# Side-chain replacements in a minibinder against a Thermoprotei nucleotidyltransferase domain-containing protein

The target is a nucleotidyltransferase domain-containing protein from Thermoprotei, possibly a single domain of it.

Target sequence: MPLEIEIRERFRFYQLSWDEKDIVINRLGVELSRRNEILLAVIYGSFLREYPFRDIDVAVYIRGGIDPLDYKFDLDEALTDKLGYKVDTRILNYAPPWYIEKVLSEGRVILERIPLLLEKLLLKSIDEDRFLSPSTQYNLD

Starting minibinder sequence: NLFKKLLLKYVKKKSSKYFKDVEKLIEEIDDDKELLEEVKEKYKDEDESFVDILPDLYYQAENQ

Here is the predicted structure of the unmutated complex.
Amino acid sequence: MPLEIEIRERFRFYQLSWDEKDIVINRLGVELSRRNEILLAVIYGSFLREYPFRDIDVAVYIRGGIDPLDYKFDLDEALTDKLGYKVDTRILNYAPPWYIEKVLSEGRVILERIPLLLEKLLLKSIDEDRFLSPSTQYNLD
Amino acid sequence: NLFKKLLLKYVKKKSSKYFKDVEKLIEEIDDDKELLEEVKEKYKDEDESFVDILPDLYYQAENQ
């Protein structure tokens, strides 16, 4: 009983119309805007597609001096509680360059406090990915 | 080291049922890159969120 229910709930998918998703995006934007330490927020992943989703993927870039993993735990819990959907946040400040590049090129900006911050971070991540970790994709050695 | 500390911290908070298994892997595997790949393989079909965050934890530990 508990295991079967737990497995079924872990694979639960949601299907929302675009109008319903717009409502969720607006609520997400309001909640994120209340946190002045968040300088950029980008929604990405399956939520932006026409297919069902399991959780809402949100990437954020925050002010320095904050423990990224502790902040993630707090933000995930707070947003999930407010929205009623599981929210999975990623703190871009310490994410790998290839992940930052993926998220910023594929995602939808919902908060940007500093003009051109997304573009600046995206360009930085492309340079760092090419410089720091090219071998994993090319098998050059 | 920092990667192993971050890994256990995440598991304790978000995936506590794996804590003992991950603790054992940490004891068995010294190299952080090897540990990362072993944890990814072990949990790839069980916890997508956990597997997805592993590169972030590893990258954070490498760049402090």

All structures and binding effects described here are computed predictions, not measurements.

## Helices 1 and 4 along the target's Leu69, Phe73 and Arg90

The first variant, L6V, comes out far behind the starting design in the prediction. Leu6, in the binder's helix 1, only grazes the target's Leu69, yet with valine the binder cannot be placed reliably. Valine's shorter reach and poorer fit to a helix may both contribute.

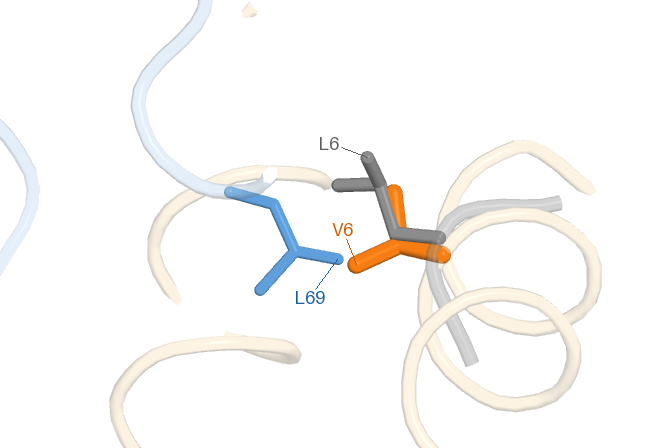
L6V beside the target's Leu69, with the old side chain in gray, the new one in orange and target residues in blue. Throughout, dashed lines are the polar contacts of just the one model drawn; only those that persist from model to model count as bonds in the text.

Together, K13A and D52E are predicted to impair binding severely. The binder's Lys13 rests against the target's Phe73, while Asp52, in helix 4, makes a backbone hydrogen bond with the target's Arg90. The variant has no dependable binding geometry. Alanine lacks lysine's long hydrocarbon stem and glutamate moves the acid farther out, but their effects cannot be separated here.

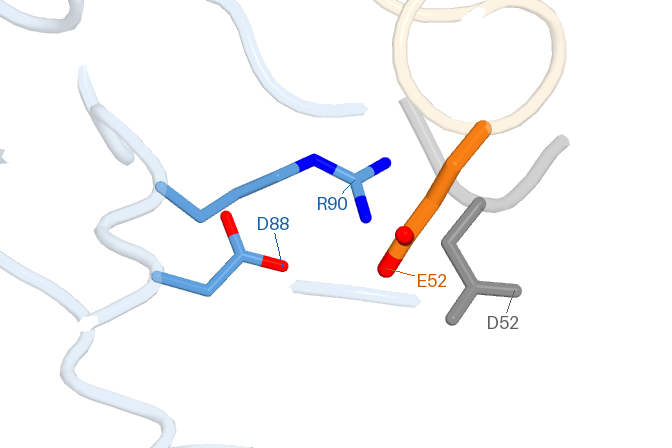
D52E with the target's Asp88 and Arg90.

With I53D, the modelled interaction gets weaker. The binder's Ile53 lies against the target's Lys72 and Arg90, which might seem good partners for an acid. Instead, aspartate loses that packing and sits near the like charge of the target's Asp88. Nonpolar contact appears to suit this spot better.

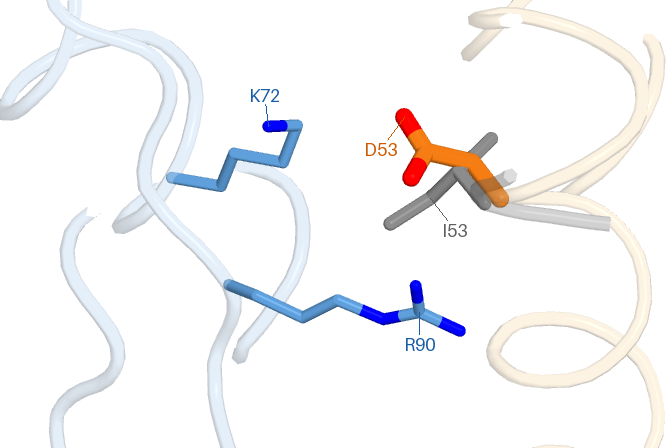
I53D beside the target's Lys72 and Arg90.

Y10F falls far behind in the prediction. The binder's Tyr10 packs against the target's Leu69 and Phe73, and removing just its hydroxyl leaves the complex uncertain. Since phenylalanine keeps the ring, these contacts do not explain the loss.

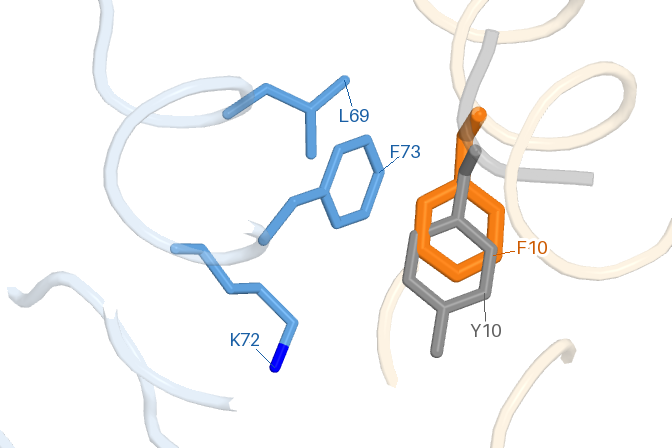
Y10F among the target's Leu69, Lys72 and Phe73.

D47W makes the modelled interaction much weaker. Asp47 sits in a binder loop without lasting target contact, and the tryptophan variant finds no convincing placement. Contacts offer no explanation, though a bulky ring might disturb the loop.

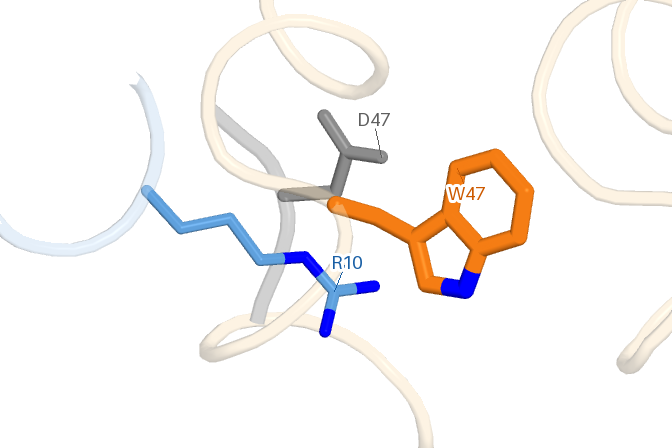
D47W shown with the target's Arg10.

## Helix 4 and the target's Tyr94 to Trp98

Pairing I53D with Q60V is predicted to impair binding greatly. The binder's Gln60 normally leans on the target's Tyr94, and with both it and Ile53 replaced, no reliable complex emerges. The drop exceeds that of I53D alone, suggesting that valine adds a cost, at least in this combination.

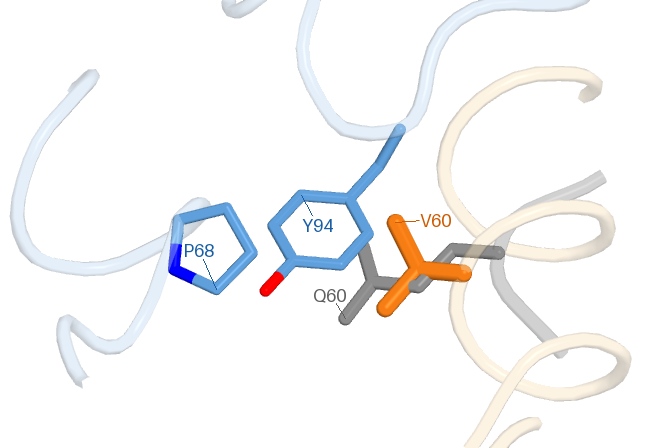
Q60V with the target's Pro68 and Tyr94.

The P55M variant comes out far behind in the prediction. Pro55, in the binder's helix 4, lightly brushes the target's Pro96 and Trp98, and with methionine the binder's position becomes uncertain. Proline may matter more for the backbone shape it imposes than for the surface it touches.

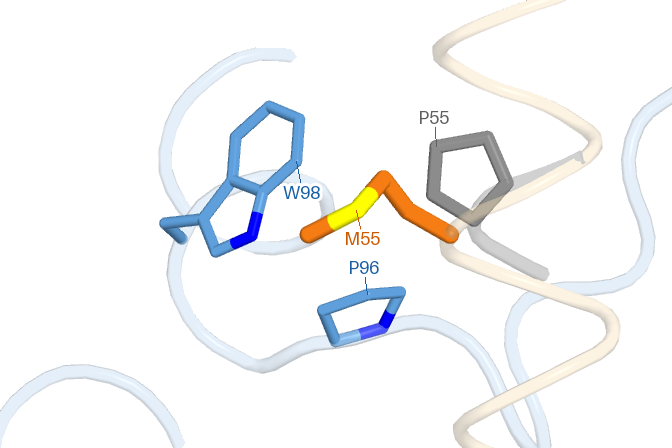
P55M near the target's Pro96 and Trp98.

Y59V weakens the modelled interaction. The binder's Tyr59 spreads across the target's Tyr94, Ala95, Pro96 and Pro97, whereas valine reaches only Tyr94. The binder shifts, gaining some packing through Pro55 and Asp56 but losing the salt bridge from its Lys14 to the target's Asp76. A broad ring seems better suited to this proline-rich patch.

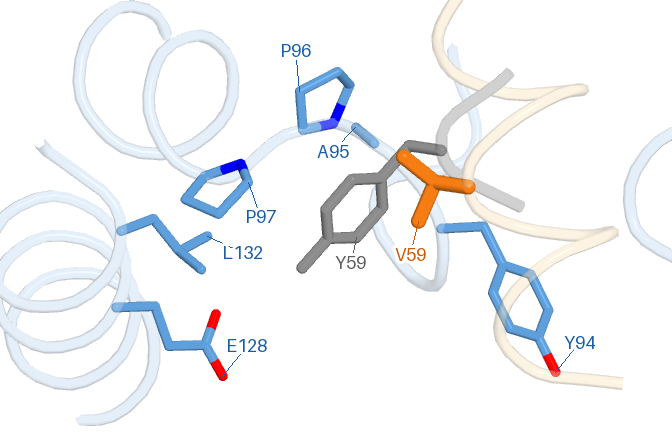
Y59V with the target's Tyr94, Ala95, Pro96 and Pro97.

Q60Y is predicted to impair binding. Tyrosine keeps glutamine's contact with the target's Tyr94 and adds one with Pro68. The binder also moves: among other changes, its Asp52 gains a salt bridge to the target's Arg90, while its Tyr59 leaves the target's Ala95. Added contacts may not repay a disturbance of the overall fit.

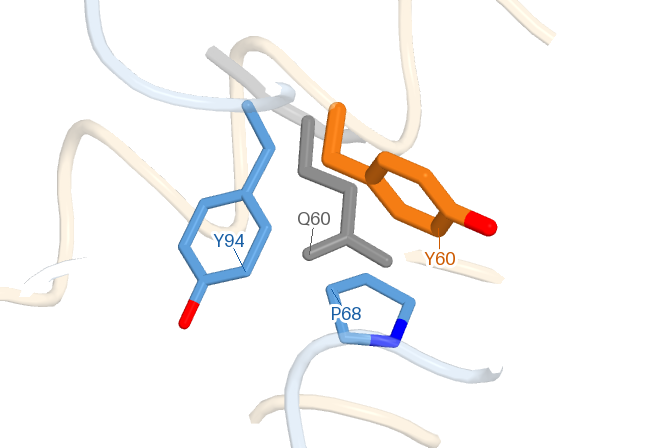
Q60Y beside the target's Pro68 and Tyr94.

## The lysines of helix 1

A variant carrying K14Y and K44E comes out behind in the prediction. The binder's Lys14 lies along the target's Phe73 and forms a salt bridge with its Asp76, whereas tyrosine merely skims Phe73. Position 44, in the binder's helix 3, has no persistent contact before or after. Position 14 is the likelier cause, although the pair does not isolate it.

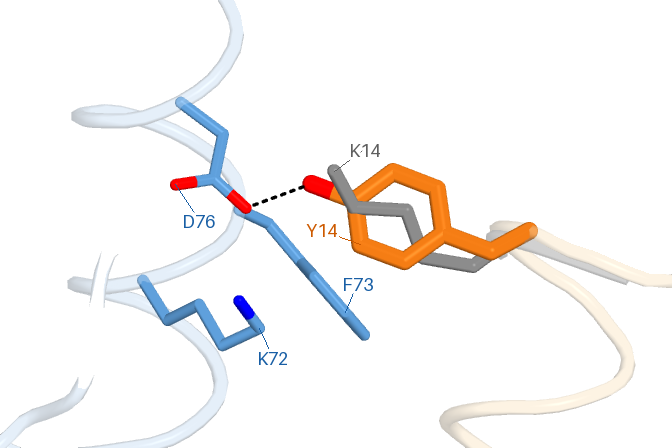
K14Y with the target's Lys72, Phe73 and Asp76.

The modelled interaction gets much weaker with K14L. Leucine offers a nonpolar surface for the target's Phe73 but no charge for its Asp76, and no trustworthy arrangement is found. Both variants at this position fit the idea that lysine's stem and charged tip are useful together.

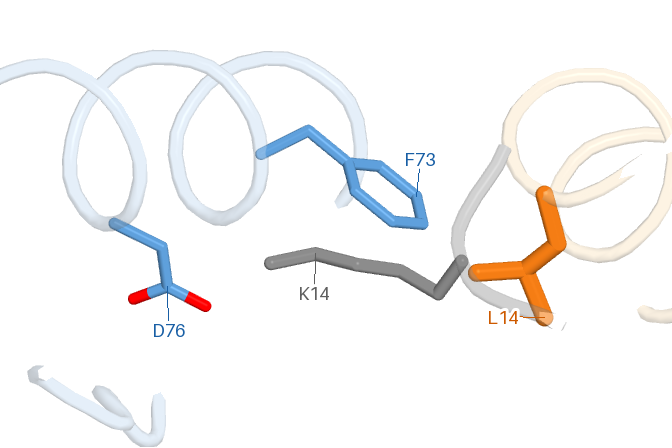
K14L beside the target's Phe73 and Asp76.

K13F is predicted to impair binding sharply, so the starting sequence remains the best design so far. The binder's Lys13 contacts the target's Phe73, but offering that ring an aromatic partner yields no settled complex. A long, flexible, positive side chain may fit better near the target's acidic Asp76 and Glu77.

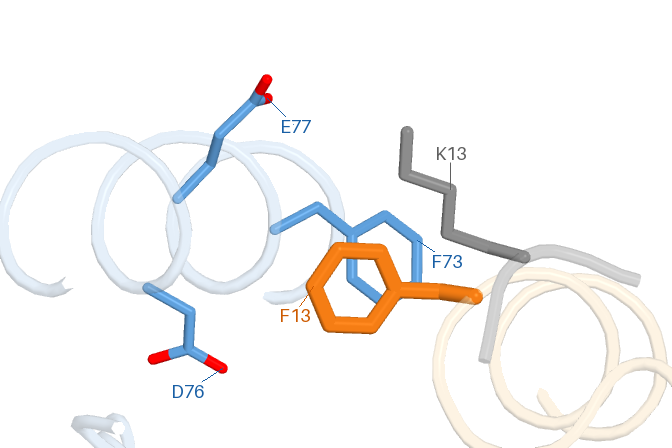
K13F with the target's Phe73, Asp76 and Glu77.

## Around the target's Arg90, Leu140 and Phe73

With E37N and D56H together, the modelled interaction gets stronger. The binder's Asp56 forms a salt bridge with the target's Arg90 and touches Ala95. Histidine instead hydrogen-bonds to Arg90 and packs against the target's Pro96 and Tyr99. In the binder's helix 3, Asn37 just reaches the target's Leu140, where Glu37 has no steady partner. Histidine's mix of polarity and ring surface is a plausible explanation, but neither replacement is tested alone. Both are carried forward.

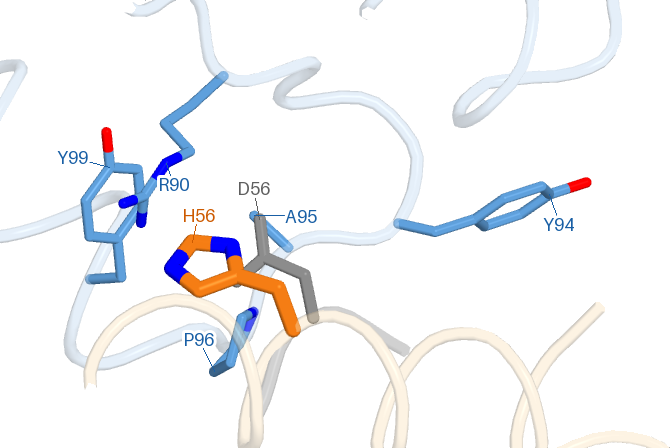
D56H among the target's Arg90, Tyr94, Ala95, Pro96 and Tyr99.

Adding L36F is predicted to improve binding, and it joins the best design so far. Leu36, in the binder's helix 3, hardly reaches the target's Leu140, while the larger phenylalanine packs against it. The binder's Asn37 gains a hydrogen bond to the Leu140 backbone, although its Lys9 loses a salt bridge to the target's Asp67. The ring probably closes a gap between nonpolar surfaces.

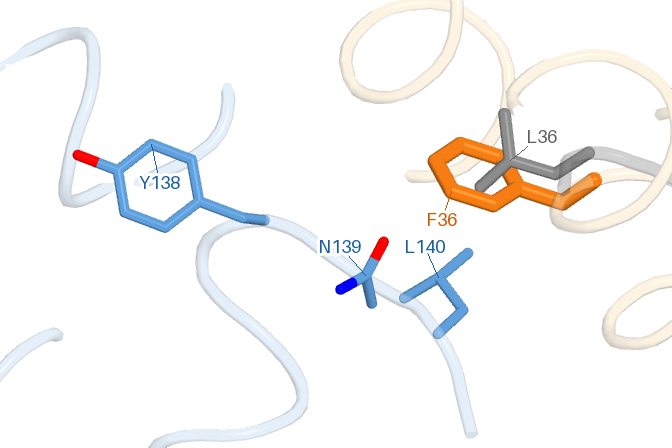
L36F beside the target's Tyr138, Asn139 and Leu140.

K13P lands far behind the best design so far in the prediction. The binder's Lys13 now both contacts the target's Phe73 and pairs with its Glu77, and the proline variant cannot be positioned with confidence. Proline removes reach and charge, and is likely to distort helix 1.

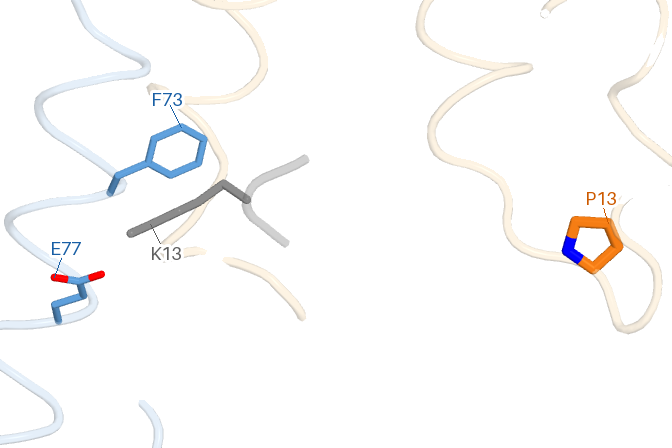
K13P overlaid on the earlier design's pose, with the target's Phe73 and Glu77.

K40E leaves predicted binding essentially unchanged and is not kept. Lys40, in the binder's helix 3, grazes the target's Asn139, while glutamate has no lasting contact. The binder's Phe36, Asn37 and Tyr58 also lose their contacts with the target's Leu140. That these losses carry no clear cost is a reason not to overvalue this patch.

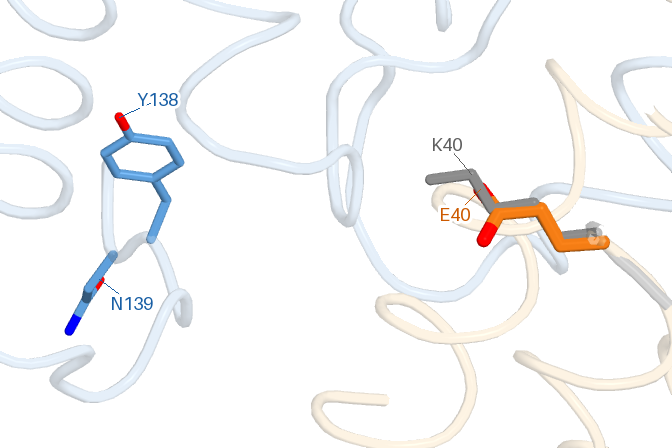
K40E near the target's Tyr138 and Asn139.

I53F comes out ahead in the prediction and is carried forward. At this stage the binder's Ile53 packs only against the target's Arg90, whereas phenylalanine spans Leu69, Lys72 and Arg90. The ring likely fills the space between the leucine and the stems of the basic residues, consistent with aspartate's poor showing here.

Nearby, the binder's Asp52 gains a salt bridge to the target's Arg90, its Tyr59 reaches the target's Trp98, and its Gln60 hydrogen-bonds to the backbone of the target's Leu69. In exchange, Tyr59 and Gln60 leave the target's Tyr94, and the binder's Lys13 gives up the target's Glu77.

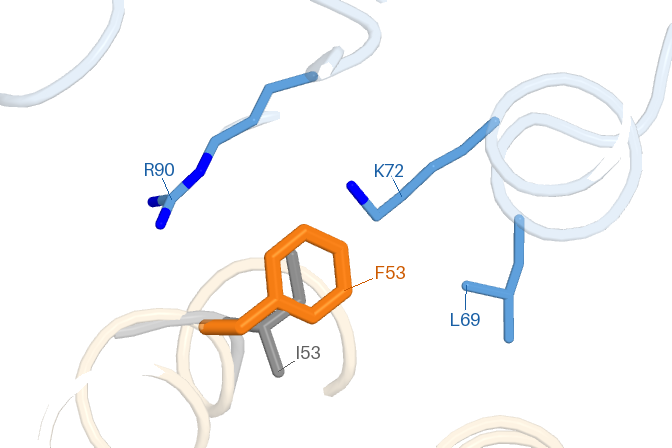
I53F among the target's Leu69, Lys72 and Arg90.

D52R makes the modelled interaction weaker. The salt bridge from the binder's Asp52 to the target's Arg90 gives way to a glancing contact between like charges, a likely source of the loss. The binder's Tyr59 and Gln60 return to the target's Tyr94, giving up the packing on its Trp98 and the hydrogen bonds to its Asp67 and Leu69.

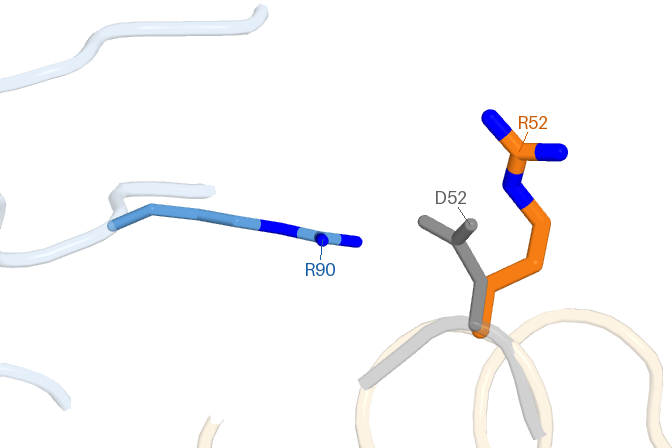
D52R beside the target's Arg90.

Combining F36N with F53V is predicted to impair binding heavily. The binder loses the ring that meets the target's Leu140 and the one that covers its Leu69, Lys72 and Arg90, and no reliable placement remains. Reduced nonpolar surface is a reasonable explanation, though each replacement's share is unknown.

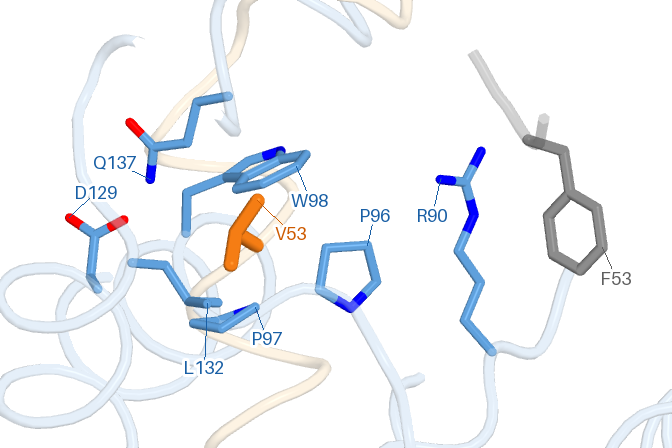
F53V overlaid on the earlier design's pose, with target residues including Arg90, Pro96, Pro97 and Trp98.

## The interface as a whole

The best design overall carries L36F, E37N, I53F and D56H. It comes out far ahead of the starting design in the prediction, with a confidently modelled interface.

Final sequence: NLFKKLLLKYVKKKSSKYFKDVEKLIEEIDDDKELFNEVKEKYKDEDESFVDFLPHLYYQAENQ

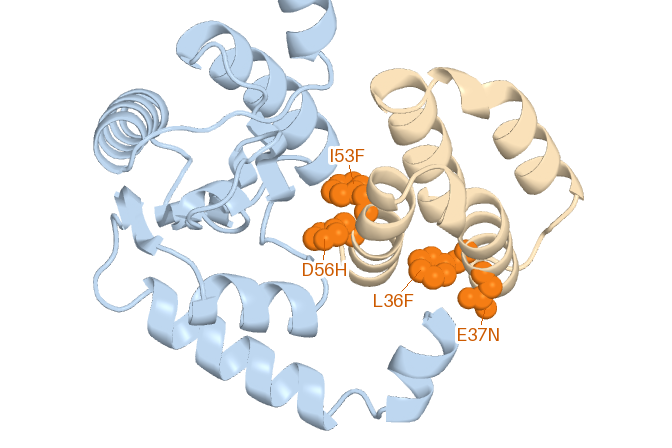
The whole final complex, with the target in pale blue, the binder in pale orange and side chains that differ from the start as orange spheres.

The predictions favor a binder that surrounds the target's Arg90 with complementary chemistry from helix 4: an acid at position 52, a large nonpolar ring at 53 and, with less certainty, a hydrogen-bonding ring at 56. Farther along, they favor Pro55 and a broad aromatic side chain at 59 against the target's Ala95 to Trp98, and glutamine at 60 for hydrogen bonds to the target's Asp67 and Leu69 backbone.

On helix 1, they favor keeping Leu6 and Tyr10 against the target's Leu69, and lysines at 13 and 14 along its Phe73, with Lys14 also pairing with the target's Asp76. On helix 3, they prefer phenylalanine at 36, facing the target's Leu140.

They argue against an acid at binder position 53, a positive charge at 52, a small side chain at 59, a bulky ring at 60 and uncharged replacements at 13 or 14. Binder residues that scarcely touch the target at the outset, such as Leu6, Asp47 and Pro55, also call for care, since the replacement tried at each greatly weakens predicted binding.